# Side-chain changes in a minibinder against PurS

The starting design was a helical minibinder of 94 residues, modelled against the bacterial phosphoribosylformylglycinamidine synthase subunit PurS.

Target sequence: MQFACEIIISPRSDILDPEGDAIGRSLARLNFSGASEVRVGKYMTLQVEADSAEQARERVGEMCKALLVNPITEDYEVSVNQL

Starting binder sequence: GLSFEERLERVYSEILAVVERKGEEFGAEAQAEKDKYHLQRQMESIRSVGALDPEAGERYLALARASLAELERADSPEELEAAVSRLLASTAER

Folding the sequences together gives this model.
Amino acid sequence: MQFACEIIISPRSDILDPEGDAIGRSLARLNFSGASEVRVGKYMTLQVEADSAEQARERVGEMCKALLVNPITEDYEVSVNQL
Amino acid sequence: GLSFEERLERVYSEILAVVERKGEEFGAEAQAEKDKYHLQRQMESIRSVGALDPEAGERYLALARASLAELERADSPEELEAAVSRLLASTAER
């Protein structure tokens, strides 16, 4: 079975996101008040062949740990839908 | 002279070359591939920071440049990974 997988990778909430911080300062310089805690992440999609949604999620989780996610600075969430 | 982007790319090219070479030397090629992937992502983040906030970009570039000596001195896979981890964390410190 084919599964459409979505991965949301975001900076951990307890650390600095330097890109988000720089964007926030630029917004303030452009007079956009009321914006704070700008965070920049990655959205990835892929298709996985698996026997179940549980297996597909497990395989994507292994890809995240092996490559896609920096455990020092990032958290991730995985969504799986059968095609 | 070299632009910020050119200096950044040059520093990270050197960093990636050291990580690849030592990964091979230590038999840690899978970890080195992961490290290189995240170091490339860090370079892209610093490029974006530099476009928005040049002073911050220069600070992060200087930190990356300083990391080269530590990476070159690493004599074990554990020392290499510690040095890479410190570099990867350097842009997340307040």

Helix 2 of the binder lay across the target. At one end, binder K34, Y37 and H38 met the target's K65–N70 stretch, and binder R41 formed a salt bridge with target E74. Further along, binder S48, V49, L52 and D53 followed the target helix from P18 to R29. Y60, on binder helix 3, rested on target P18, while A92, on helix 4, met target I15 and L16. All structures and effects on binding described here were computed rather than measured.

## 1. A89→Q + A92→G

This variant was predicted to bind about as well as the starting design, which remained the running best. On helix 4, Q89 reached target I72 more fully than alanine had. G92 gave up contact with target I15 but kept its backbone hydrogen bond to target L16, so gain and loss may have cancelled.

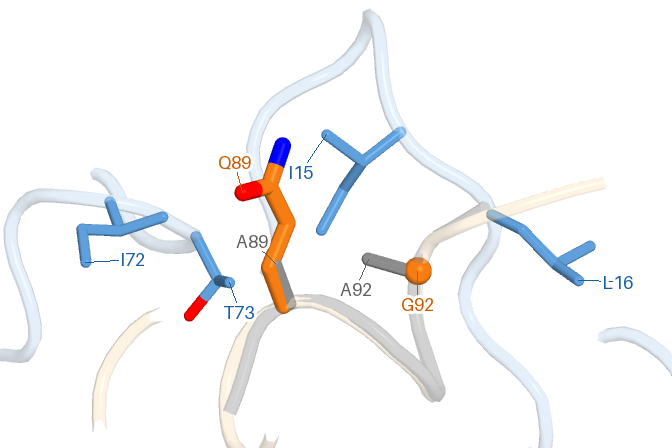
Binder changes A92→G and A89→Q beside target I15, L16, I72 and T73, with old side chains gray, new ones orange and target residues blue. Each close-up shows one of several predicted models, with close polar atoms joined by dashes; the text goes by what most predictions agree on, which may be fewer bonds.

## 2. Q31→E + S76→D

Predicted affinity was essentially unchanged, and neither change was kept. Position 31 in helix 2 and loop position 76 had no stable contact with the target before or after, which probably explains why the added negative charge mattered little.

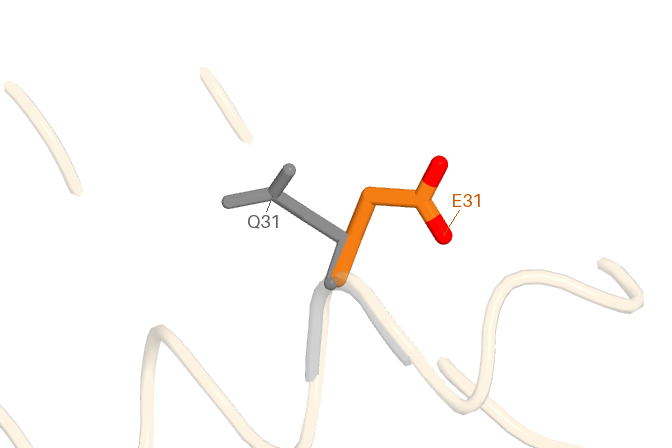
Binder change Q31→E, with no target residue near enough to show.

## 3. E24→R + T91→S

The pair left predicted binding much as it was and was set aside. The charge reversal on helix 1 lay outside the interface, and S91 on helix 4 only grazed target L16 and P18, as threonine had.

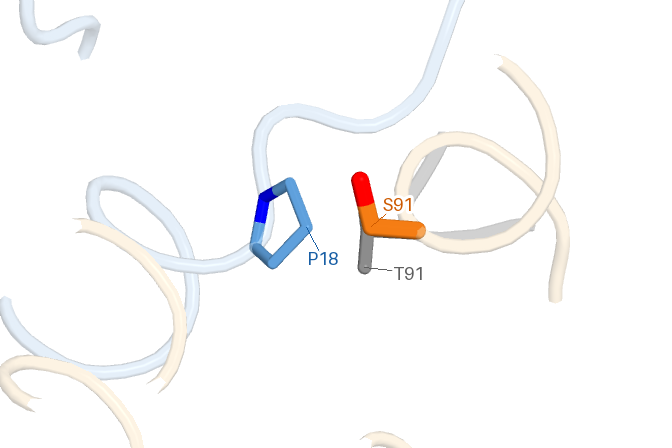
Binder change T91→S near target P18.

## 4. K34→R + T91→F

This variant matched the running best in silico and did not replace it. K34 had hydrogen-bonded to the backbone of target K65 and leaned on A66; arginine lost the bond but touched both A66 and L67. F91 settled against target P18, with no net benefit.

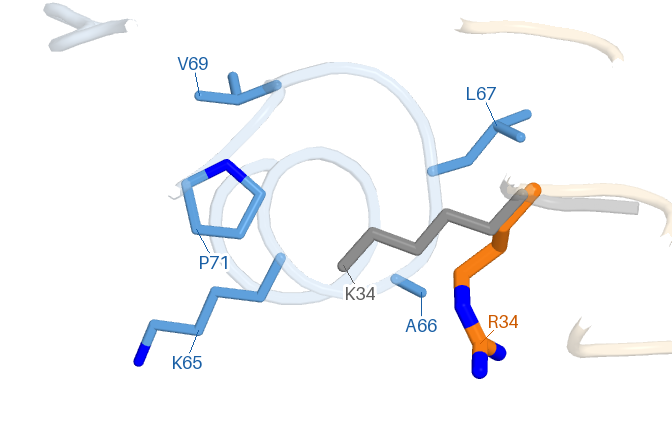
Binder change K34→R beside target K65, A66, L67, V69 and P71.

## 5. S85→D + R94→H

No appreciable shift in affinity was predicted, so the starting design stood. D85 on helix 4 made fuller contact with target I72 than serine had, while the terminal residue 94 merely brushed target L16 in either form.

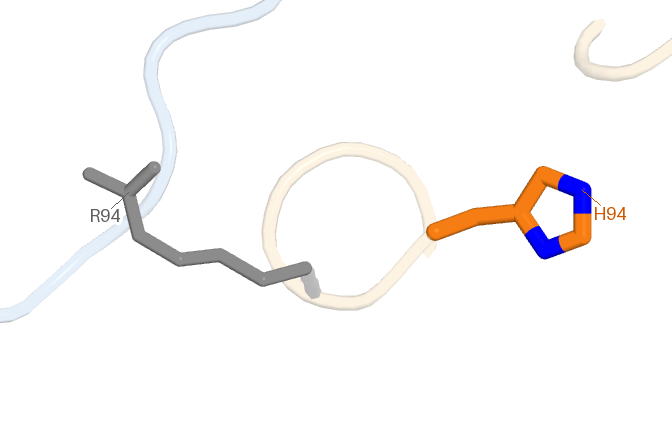
Binder change R94→H, with the old binder laid onto the new pose and no target residue near enough to show.

## 6. Y37→F + L88→F

These changes were predicted to improve binding greatly, and the variant became the running best. F37 lay against target L67 and L68 just as tyrosine had. On helix 4, L88 had only skimmed target N70, I72 and T73, whereas F88 rested on N70 and I72. The broad ring plausibly filled space that leucine left open, although neither change was tested alone. The gain came despite loss of the salt bridge from binder R41 to target E74.

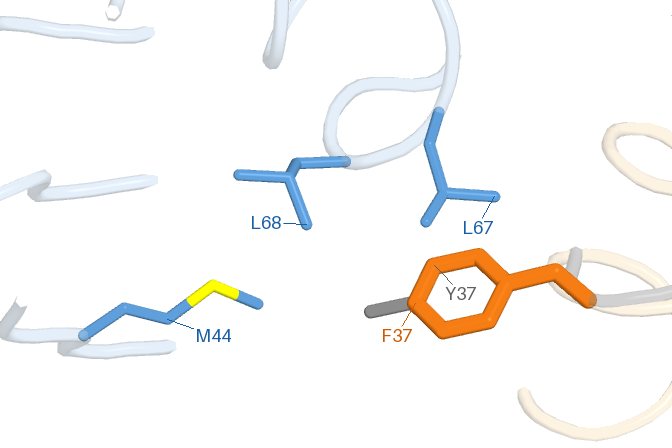
Binder change Y37→F beside target M44, L67 and L68.

## 7. A56→H + F88→Y

Predicted affinity was lower, and the running best was retained. On helix 3, H56 turned a marginal contact with target R25 into packing and a hydrogen bond. Y88 still met target N70 and I72, and binder T91 gained contact with target P18. These contacts do not explain the decline, though partly burying the new hydroxyl could have carried a cost.

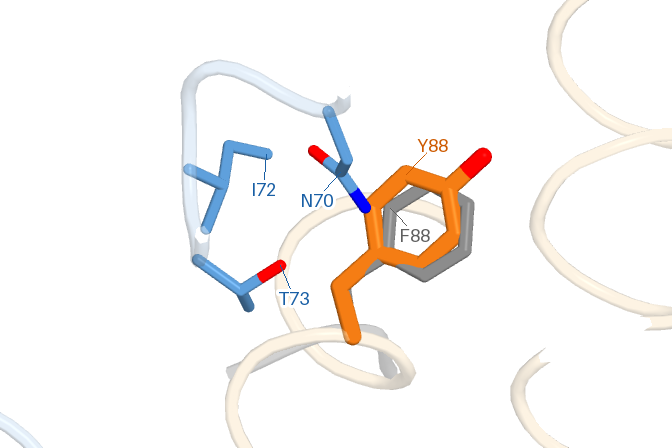
Binder change F88→Y beside target N70, I72 and T73.

## 8. F37→V + Y60→V

This variant was predicted to bind far worse and was discarded. V37 kept target L67 but no longer reached L68, and V60 lost the contact tyrosine had made with target P18. Short, branched valine probably left nonpolar surface uncovered at one or both sites.

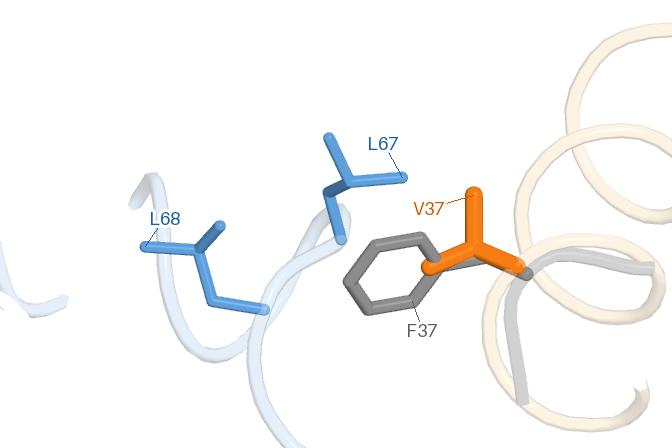
Binder change F37→V beside target L67 and L68.

## 9. A92→L + E93→F

The changes were predicted to impair binding and were dropped. L92 still touched target I15, but the backbone hydrogen bond to target L16 disappeared, perhaps because the bulkier side chain held the chains apart. F93, in the terminal loop, made no more than glutamate's glancing contact with L16.

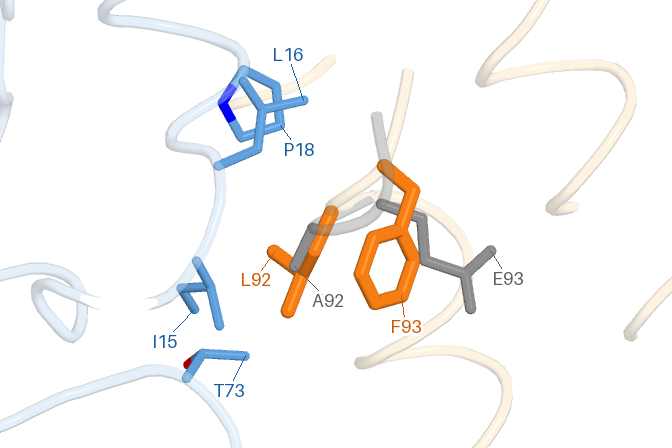
Binder changes A92→L and E93→F near target I15, L16, P18 and T73.

## 10. S85→W + A92→I

The variant underperformed the running best in silico and was not kept. W85 sat against target I72. I92 preserved alanine's contacts with target I15 and L16, including the backbone bond, and added T73. Neither position lost a contact, so crowding by the larger side chains is only a possible explanation.

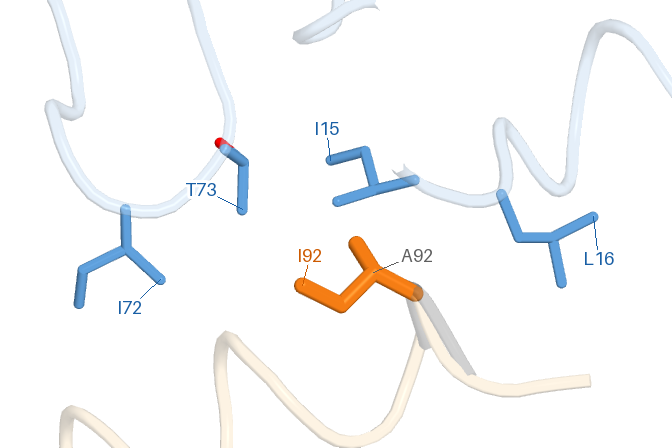
Binder change A92→I beside target I15, L16, I72 and T73.

## 11. R41→S + T91→I

Predicted affinity was higher, and both changes entered the running best. R41, no longer paired with target E74, had been lying against target K42, which serine scarcely reached. Removing a positive charge from beside that lysine may have helped. I91 remained at the fringe of target L16 and P18, so the contacts gave no clear account of the gain.

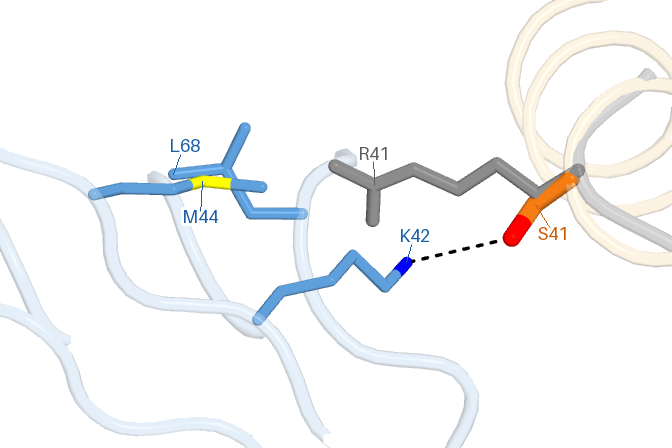
Binder change R41→S near target K42, M44 and L68.

## 12. S48→R + S85→D

This variant was predicted to bind better and became the running best. R48 replaced serine's hydrogen bond to target E19 with a salt bridge while still packing against it. D85 touched target I72, as serine by then did. Binder R59 also came close to the like charge of target R25. The new ion pair was a plausible source of the gain, but was not isolated.

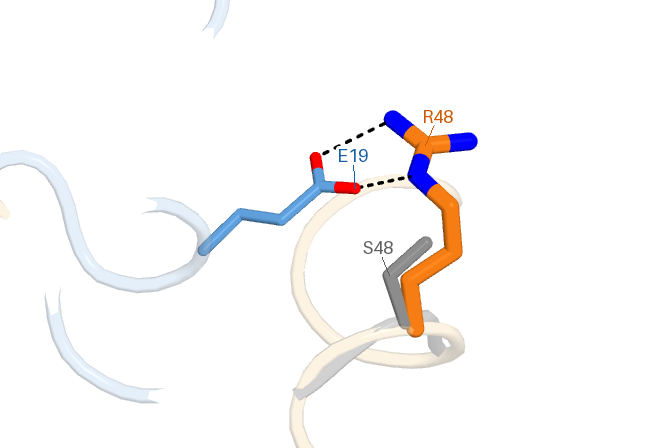
Binder change S48→R beside target E19.

## 13. F37→Y + R48→S

Reverting these two positions made little difference to predicted affinity, and the running best kept F37 and R48. Y37 covered target L67 and L68, and S48 regained its hydrogen bond to target E19. Elsewhere, binder S41 bonded to target K42, and binder R94 approached the like-charged target R39. Unless opposing effects cancelled, either ring sufficed at 37 and the salt bridge at 48 was dispensable.

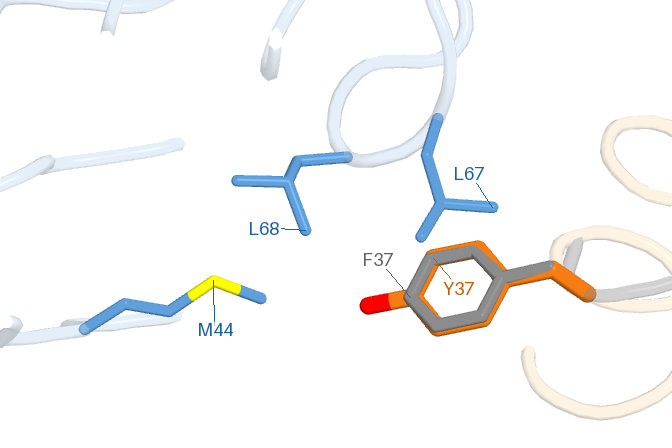
Binder change F37→Y beside target M44, L67 and L68.

## 14. H38→R + D53→E

A large fall in affinity was predicted, and the pair was rejected. H38 had bonded to the backbone of target L67 and packed against V69 and N70; arginine bonded to the L67 and V69 backbones but packed only on N70. Loop residue E53 kept the salt bridge to target R25, added one to R29 and touched A22. However, the hydrogen bonds from binder K34 to target K65 and from binder L52 to target R29 were lost, and binder R59 left target R25. The longer side chains may have displaced helix 2.

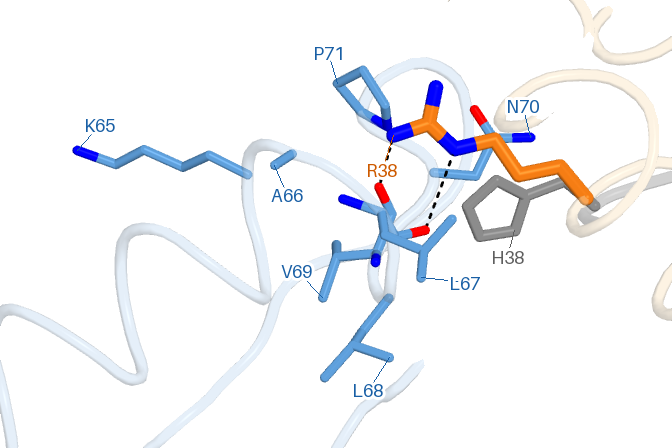
Binder change H38→R beside the target stretch from K65 to P71.

## 15. F88→M + A92→K

This variant underperformed badly in silico and was not carried forward. Flexible M88 only brushed target N70 and T73, losing the ring's hold on I72. K92 kept the contacts with target I15 and L16 and added T73, but placed a charge beside nonpolar residues. Binder I91 gained target P18 and binder R59 moved away from target R25, yet these apparently failed to compensate.

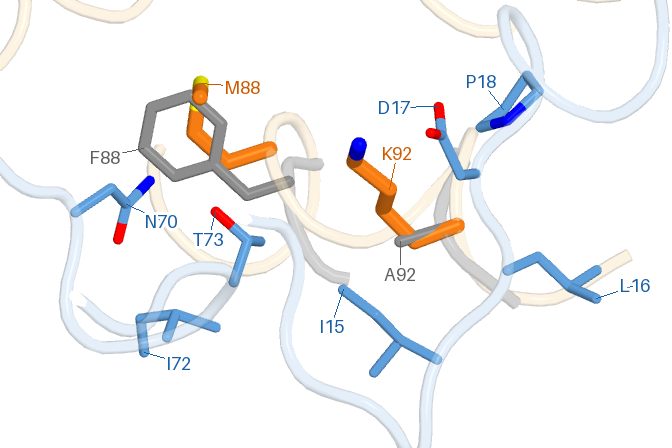
Binder changes A92→K and F88→M near target I15–P18, N70, I72 and T73.

## 16. H38→V + D85→I

Predicted binding was far worse, and the running best stood. The complex could not be placed with confidence, so the new contacts were unknown. Valine cannot make histidine's side-chain hydrogen bond to target L67, which suggests one cause, but a contribution from replacing D85 beside target I72 could not be excluded.

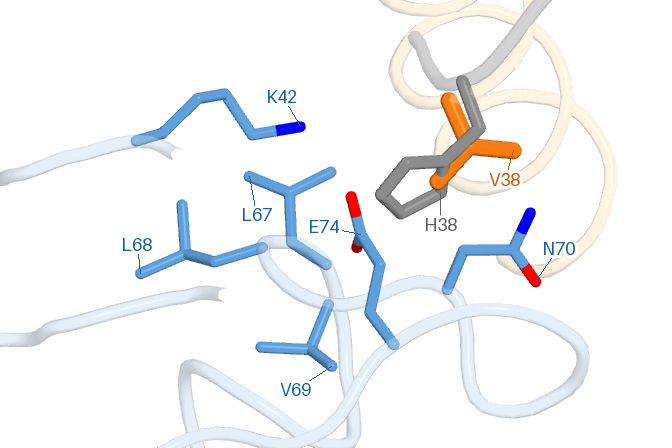
Binder change H38→V near target K42, L67–N70 and E74.

## 17. D85→L + F88→H

The pair was predicted to impair binding severely and was abandoned. L85 maintained contact with target I72, but H88 lost it and made only slight contact with target N70 and T73. The smaller, more polar ring seemed a poor substitute for phenylalanine on this partly hydrophobic surface.

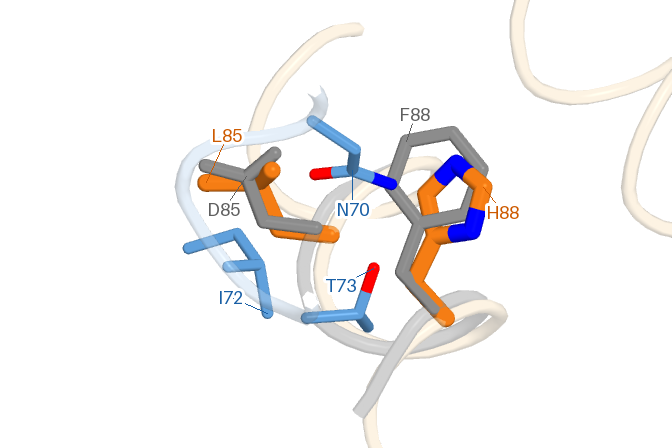
Binder changes F88→H and D85→L beside target N70, I72 and T73.

## 18. F37→L + E93→I

Predicted affinity dropped sharply, and neither change was adopted. Like valine before it, L37 held target L67 but lost L68, suggesting that hydrophobicity without a ring's reach was insufficient. I93 stayed at the edge of target L16, and binder R59 drew away from target R25.

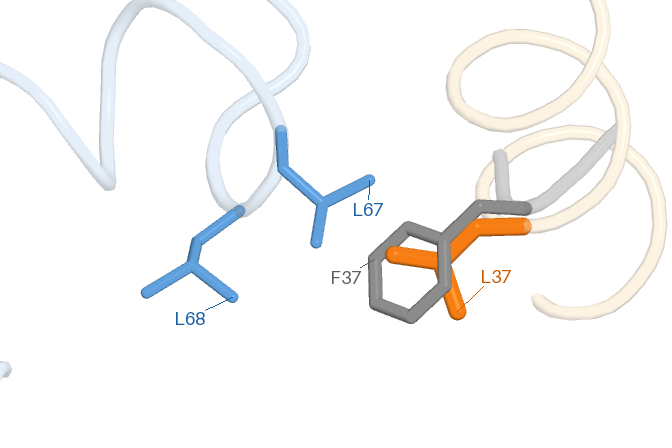
Binder change F37→L beside target L67 and L68.

## The resulting design

The best design overall was variant 12, carrying Y37→F + R41→S + S48→R + S85→D + L88→F + T91→I. It was predicted to bind far better than the starting design, with a confidently modelled interface.

Final binder sequence: GLSFEERLERVYSEILAVVERKGEEFGAEAQAEKDKFHLQSQMESIRRVGALDPEAGERYLALARASLAELERADSPEELEAAVDRLFASIAER

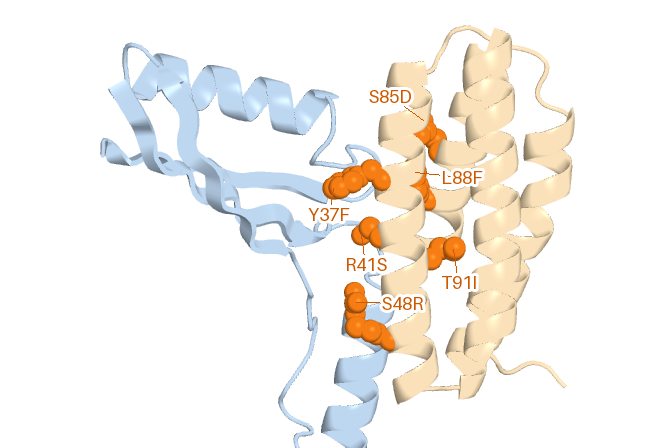
The final complex, with the target pale blue, the binder pale orange and side chains that differ from the start as orange spheres.

## What the target wants from a binder

Because changes came in pairs, these preferences remain inferences. The predictions favored aromatic cover at two sites: phenylalanine or tyrosine at binder 37, spanning target L67 and L68, and phenylalanine at binder 88, against target N70 and I72. They also favored keeping H38, bonded to the target L67 backbone, and a small residue at 92, where the binder backbone met target L16.

Along the target helix, the best design retained V49, L52 and Y60 on the nonpolar surface of P18, A22 and I23, with D53 opposite target R25. Serine or arginine at binder 48 suited target E19, and serine at 41 was compatible with nearby target K42.

The predictions disfavored aliphatic residues at binder 37, replacements for H38 or F88, and bulk at 92. Extra contacts alone were a poor guide, since several variants gained them and still had lower predicted affinity.